Scientist: The target is a carrier domain-containing protein from Alphaproteobacteria, possibly just one domain of it: MALTEALLIQNIREFSGFDGEPTIDTPLFSSGALDSVAMLDLIAFIEKATGIEIRADEVTLDNFDTAERILRFAGERVA

The starting binder is a nanobody: QVQLVESGGGLVQAGGSLRLSCAASGRTLSRLDVGWYRQAPGKQRELVAAINPLDTTSYGDFVKGRFTISRGNAKNTVYLQMNSLSVEDTAVYYCAATRKFLFDLLGFSDANMDYWGQGTQVTVSS

Here is the predicted structure of the unmutated complex.
């Protein structure tokens, strides 16, 4: 199973009230666009889509604050 | 609307322990970032400990392993276990929470907190 940019962006839009379309570089959490509920839902979505298990210590700004970072993080862990 | 109520403060001798509780009314704390702060007279309020919805914990440098933040089974309570207390720990302790997801200790600035408790006094005598 693969996590695509399009699928991820669509789910991010569902978790926020973006005025416009988020890009792969849009800050998600540091901007305040997504909140803690969105983070929990996003983690559940990524795990379901990829089969990976995300540890709490992996949920960092570097791994999660943009769609590009999430895709890289998830891609590195799919085996 | 969330109201936070701290309890468990009081007078304790140096070297002793206290367990502070923060309880939420109206909704659970399990989906919130929660921090314990303290303010001694004449001092700025400072972060003591923080826990995010993933149960990642962080502590101020002065804590030095003496305090532990945790969540209660009821999902609406957060605790601060305070051991090896000294007179420098005397302060009013506040519970605060936010809907924002905060990645690290630097994000737990006062300005990011949405809800504050009234505070509970901790007094450590020598």
């Amino acid at each position: 199973m693969a996590l695509t940019e399009a699928l991820l962006i669509q789910n991010i839009r569902e978790f926020s009230g973006f005025d416009g379309e988020p890009t792969i570089d849009t800050p998600l959490f540091s901007s305040g666009a997504l909140d803690s509920v969105a983070m929990l839902d996003l983690i559940a979505f990524i795990e379901k889509a990829t089969g990976i298990e995300i540890r709490a210590d992996e949920v960092t700004l570097d791994n999660f604050d943009t769609a590009e970072r999430i895709l890289r993080f998830a891609g590195e862990r799919v085996a | 609307q969330v109201q936070l109520v701290e309890s468990g403060g009081g007078l304790v001798q140096a070297g002793g322990s206290l367990r502070l509780s923060c309880a939420a009314s109206g909704r659970t704390l399990s989906r919130l970032d929660v921090g314990w702060y303290r303010q001694a007279p004449g001092k700025q309020r400072e972060l003591v400990a923080a826990i995010n919805p993933l149960d990642t914990t962080s502590y101020g440098d002065f804590v030095k392993g003496r305090f532990t933040i945790s969540r209660g089974n009821a999902k609406n309570t957060v605790y601060l276990q305070m051991n090896s207390l000294s007179v420098e720990d005397t302060a009013v302790y506040y519970c605060a929470a936010t809907r924002k997801f905060l990645f690290d200790l630097l994000g737990f600035s006062d300005a990011n907190m949405d809800y504050w408790g009234q505070g509970t006094q901790v007094t450590v005598s020598s």

Where do they meet?

Colleague: At a largely helical site. With each chain numbered sequentially, the binder's CDR3 sets Phe101 and Phe103 against a hydrophobic patch around target Met39 and Val59. From CDR2, Pro53 and Leu54 reach target Leu40 and Ile43, respectively. Target Ser36 hydrogen-bonds to Asp33 in CDR1 and to the binder's backbone at positions 99 to 101. All structures and outcomes here are predictions, with no experiment behind them.

Scientist: What does K100G do in CDR3?

Colleague: It is predicted to destabilize the complex severely. Lys100 bonds to target Ser36 through its backbone, which glycine shares, yet the variant has no reliable pose. Glycine may leave the loop too flexible.

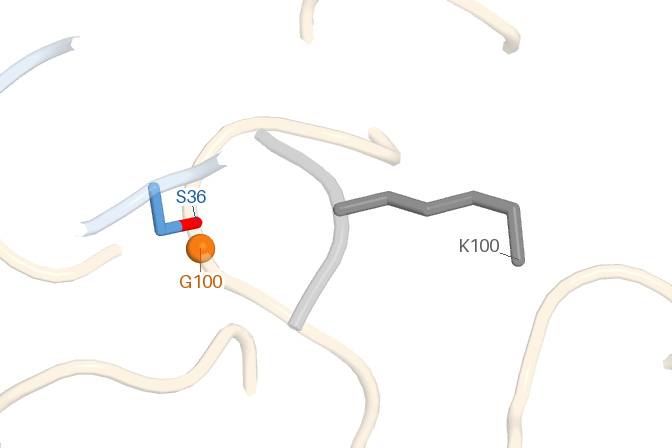
K100G is overlaid on the earlier pose near target Ser36, with the old side chain gray, the new residue orange and the target blue. In every panel, a dashed line is a polar contact in that particular model; some don't hold up in repeat predictions, and the text doesn't count them.

Scientist: And F101I, next door?

Colleague: That is expected to be a much weaker binder. Phe101 rests against target Ser36, Met39 and Val59, while isoleucine yields no convincing placement. It is also hydrophobic, but its branched shape probably cannot replace a flat ring.

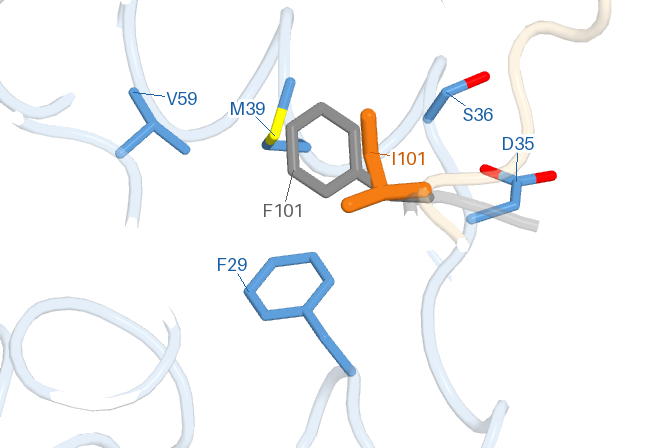
F101I is shown with target Phe29, Ser36, Met39 and Val59.

Scientist: How about F103L in the same loop?

Colleague: It is predicted to diminish binding sharply. Phe103 spans target Phe29, Met39, Val59, Thr60, Leu61 and Phe64. With leucine the docking becomes uncertain, perhaps because a smaller side chain cannot cover so broad a patch.

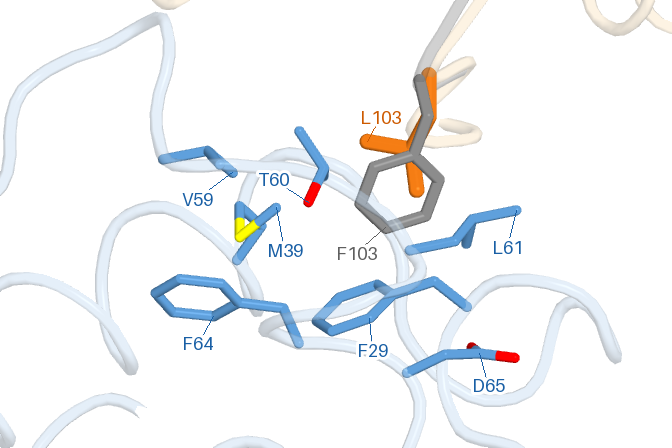
F103L appears among target Phe29, Met39, Leu61 and Phe64.

Scientist: What happens with L54F in CDR2?

Colleague: The change is predicted to be very harmful. Leu54 fits against target Ile43, Ala56 and Val59, and no dependable pose emerges with phenylalanine. The ring may be too bulky for this spot.

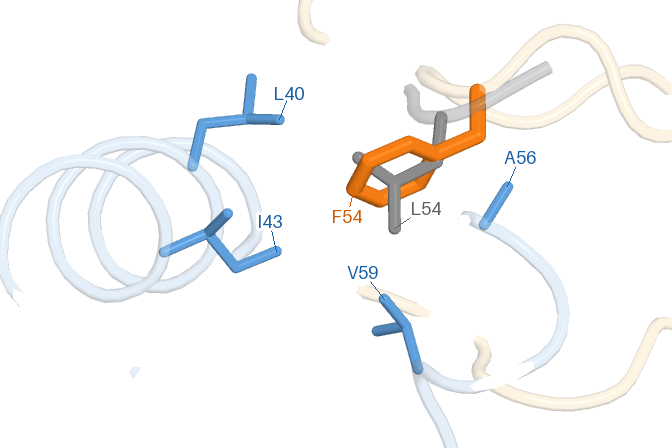
L54F is drawn beside target Leu40, Ile43, Ala56 and Val59.

Scientist: And R31H in CDR1?

Colleague: It is predicted to stabilize the complex, and this variant becomes the current lead. Arg31 touches target Val37, whereas His31 lies against Leu40, and binder Phe103 gains contact with target Asp65. A compact ring may suit these nonpolar helix residues better than a long, charged chain.

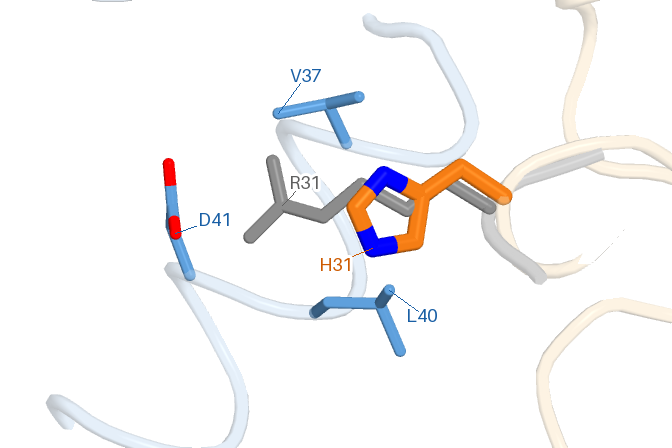
R31H is shown with target Val37, Leu40 and Asp41.

Scientist: With His31 in place, what does F103L do?

Colleague: Again, a far weaker binder is expected. Phe103's broad contact, now including target Asp65, gives way to an unreliable pose, so His31 does not appear to compensate for the missing ring.

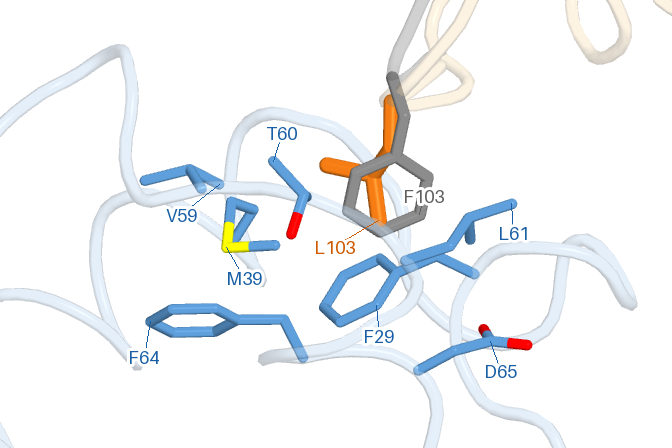
F103L is seen near target Phe29, Val59, Phe64 and Asp65.

Scientist: What about F103Y?

Colleague: It is predicted to destabilize the complex greatly. Tyrosine keeps the ring, yet the binder cannot be placed with confidence. Its hydroxyl may be crowded, or buried without a partner, in the patch that phenylalanine fills.

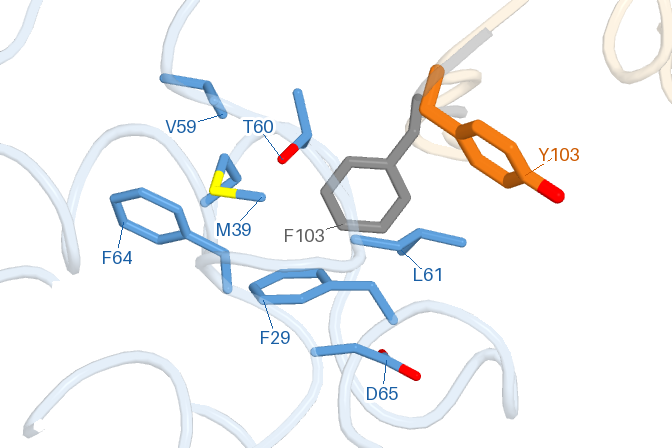
F103Y is drawn with target Phe29, Met39, Leu61 and Asp65.

Scientist: How does K100E fare?

Colleague: It is predicted to diminish binding. Glutamate keeps the backbone hydrogen bond to target Ser36, so the contacts don't explain the loss. Reversing the charge could be unfavorable against a target that is acidic overall.

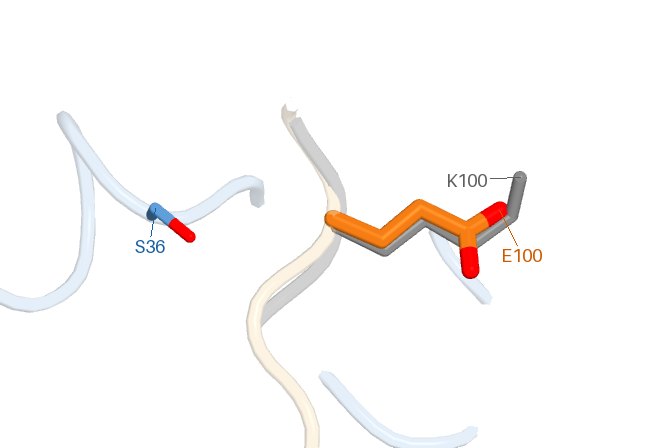
K100E appears beside target Ser36.

Scientist: And the trial with F103P?

Colleague: That change is predicted to be highly harmful. No trustworthy pose remains. Proline removes the aromatic surface that meets target Phe29 and Phe64, and it may also distort the CDR3 backbone.

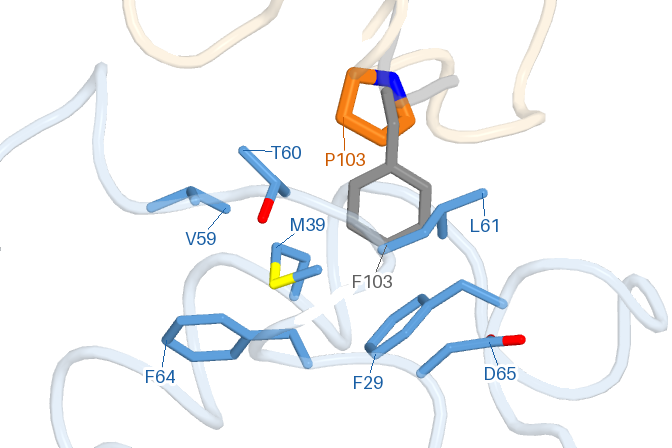
F103P is shown among target Phe29, Met39, Val59 and Phe64.

Scientist: What does T56Y do in CDR2?

Colleague: It is predicted to be harmless, with no real gain, so the current lead keeps threonine. Binder Thr56 only grazes target Ala56, while tyrosine lies against both Ala56 and Asp57. Added contact need not improve an interface.

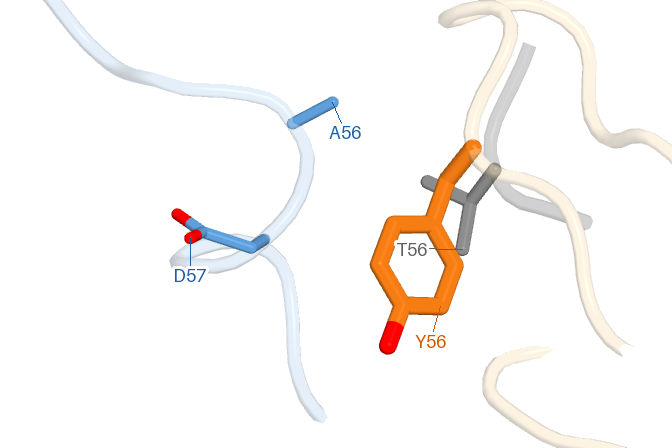
Binder change T56Y is drawn with target Ala56 and Asp57.

Scientist: How about T28P in CDR1?

Colleague: It is predicted to boost binding and joins His31 in the current lead. Neither threonine nor proline touches the target consistently, and binder His31 loses its contact with target Leu40, so the contacts offer no explanation. Proline may stiffen CDR1 in a useful shape.

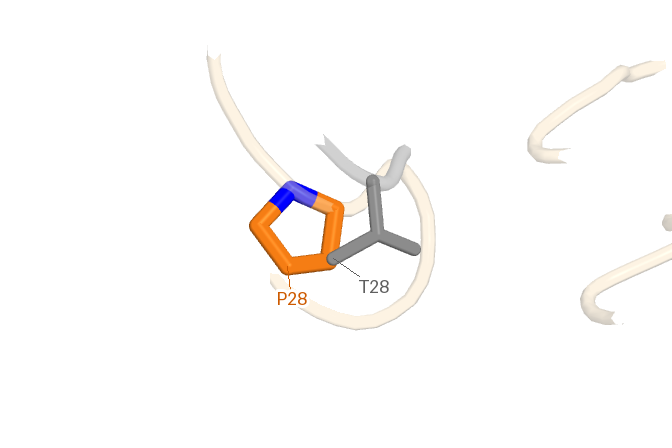
T28P is shown with no target residue near enough to draw.

Scientist: Back in CDR3, what about F101Y?

Colleague: It is expected to give a weaker binder. Tyrosine retains the backbone bond to target Ser36 and the packing against Ser36, Met39 and Val59. With those unchanged the cause is unclear, though a hydroxyl may be costly in nonpolar surroundings.

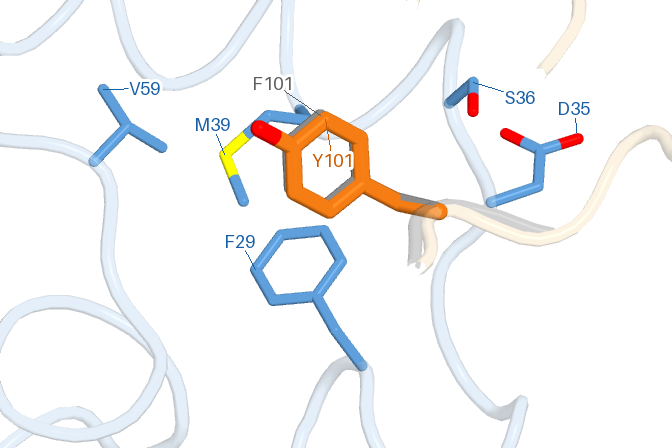
F101Y appears with target Asp35, Ser36, Met39 and Val59.

Scientist: And K100H?

Colleague: It is predicted to destabilize the complex. The backbone bond to target Ser36 survives, as it does with glutamate. Lysine's side chain seems to contribute something beyond that bond, possibly positive charge or support for the loop.

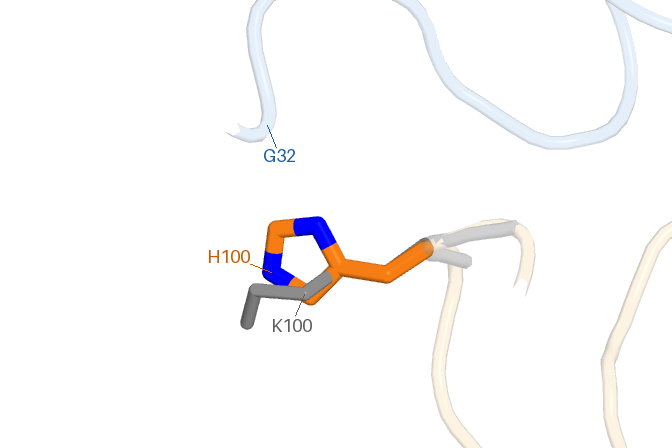
K100H is drawn near target Gly32.

Scientist: What comes of R99K, one position earlier?

Colleague: It is predicted to leave binding about the same, and Arg99 stays. Both residues make the same backbone hydrogen bonds to target Ser36, and both are long and positive, which probably makes them interchangeable here.

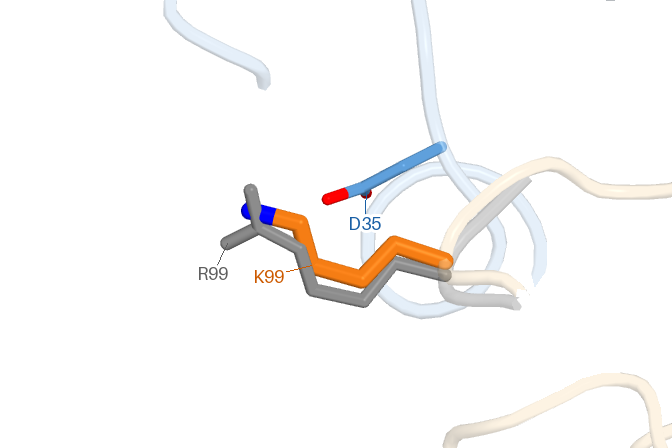
R99K is shown beside target Asp35.

Scientist: How does P53V fare in CDR2?

Colleague: It is predicted to be helpful and enters the current lead. Pro53 touches target Leu40, and valine keeps that contact while also reaching Ser36. Binder Phe101 gains contact with target Phe29 too. A small branched side chain may seat the binder more snugly against the helix.

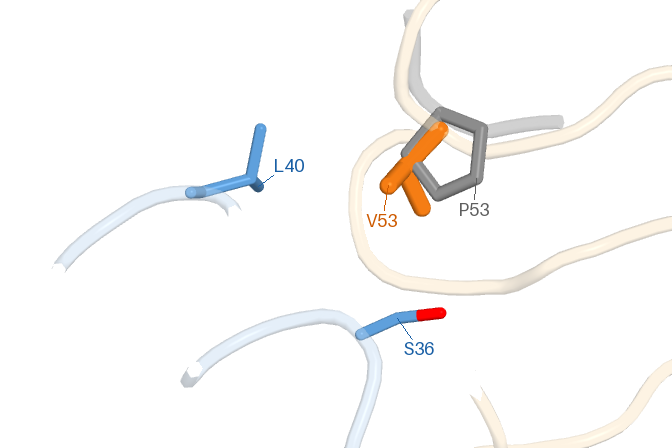
P53V appears with target Ser36 and Leu40.

Scientist: What does F101E do?

Colleague: It is predicted to diminish binding drastically. Phe101 now lies against target Phe29, Ser36, Met39 and Val59, and glutamate leaves no credible pose. Losing the ring and putting a charge in this mostly nonpolar patch probably both count against it.

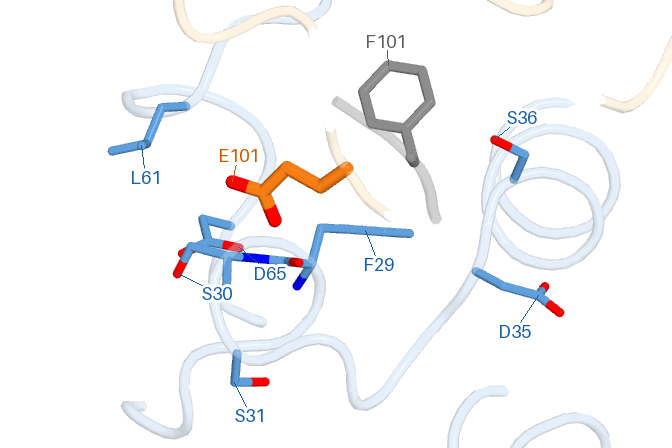
F101E is overlaid on the earlier pose near target Phe29, Asp35, Ser36 and Leu61.

Scientist: And V53H?

Colleague: A much weaker binder is expected. Valine's fit against target Ser36 and Leu40 is replaced by uncertain docking. Histidine may be too large or too polar for a space that accepts proline and valine.

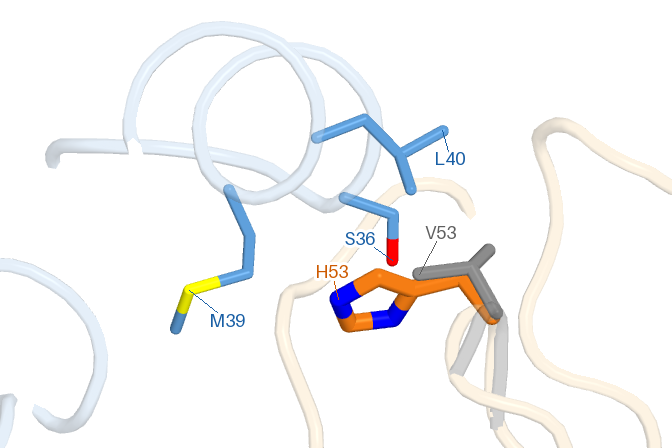
V53H is overlaid on the earlier pose beside target Ser36, Met39 and Leu40.

Scientist: Which design comes out best overall?

Colleague: The one carrying T28P+R31H+P53V: QVQLVESGGGLVQAGGSLRLSCAASGRPLSHLDVGWYRQAPGKQRELVAAINVLDTTSYGDFVKGRFTISRGNAKNTVYLQMNSLSVEDTAVYYCAATRKFLFDLLGFSDANMDYWGQGTQVTVSS

It is expected to be a far stronger binder than the start. Its interface is modelled confidently, with binder His31 now against target Val37.

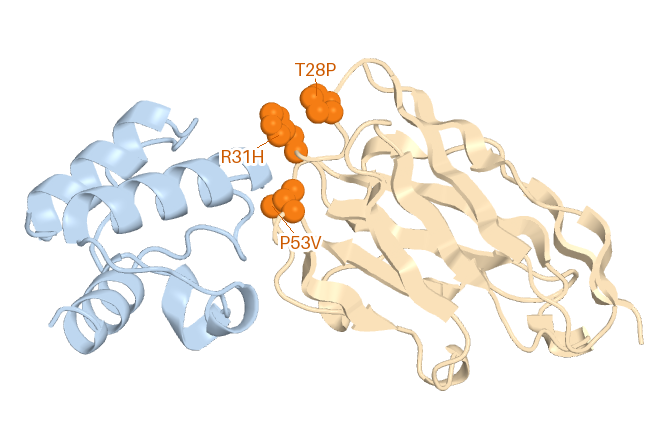
The whole final complex shows the target in pale blue, the binder in pale orange and the side chains of T28P+R31H+P53V as orange spheres.

Scientist: So what does this target want from a binder?

Colleague: The predictions favor phenylalanine at binder positions 101 and 103, covering the patch around target Phe29, Met39 and Val59, while binder Asp33 and the CDR3 backbone hydrogen-bond to target Ser36. Elsewhere on the binder, they favor lysine at 100, arginine or lysine at 99, and modest aliphatic side chains in CDR2, namely Val53 and Leu54. In CDR1 they prefer His31 and Pro28, the latter apparently acting indirectly. They argue against removing either phenylalanine ring or adding a hydroxyl to it, against glycine, glutamate or histidine at 100, and against bulky aromatic rings at 53 or 54.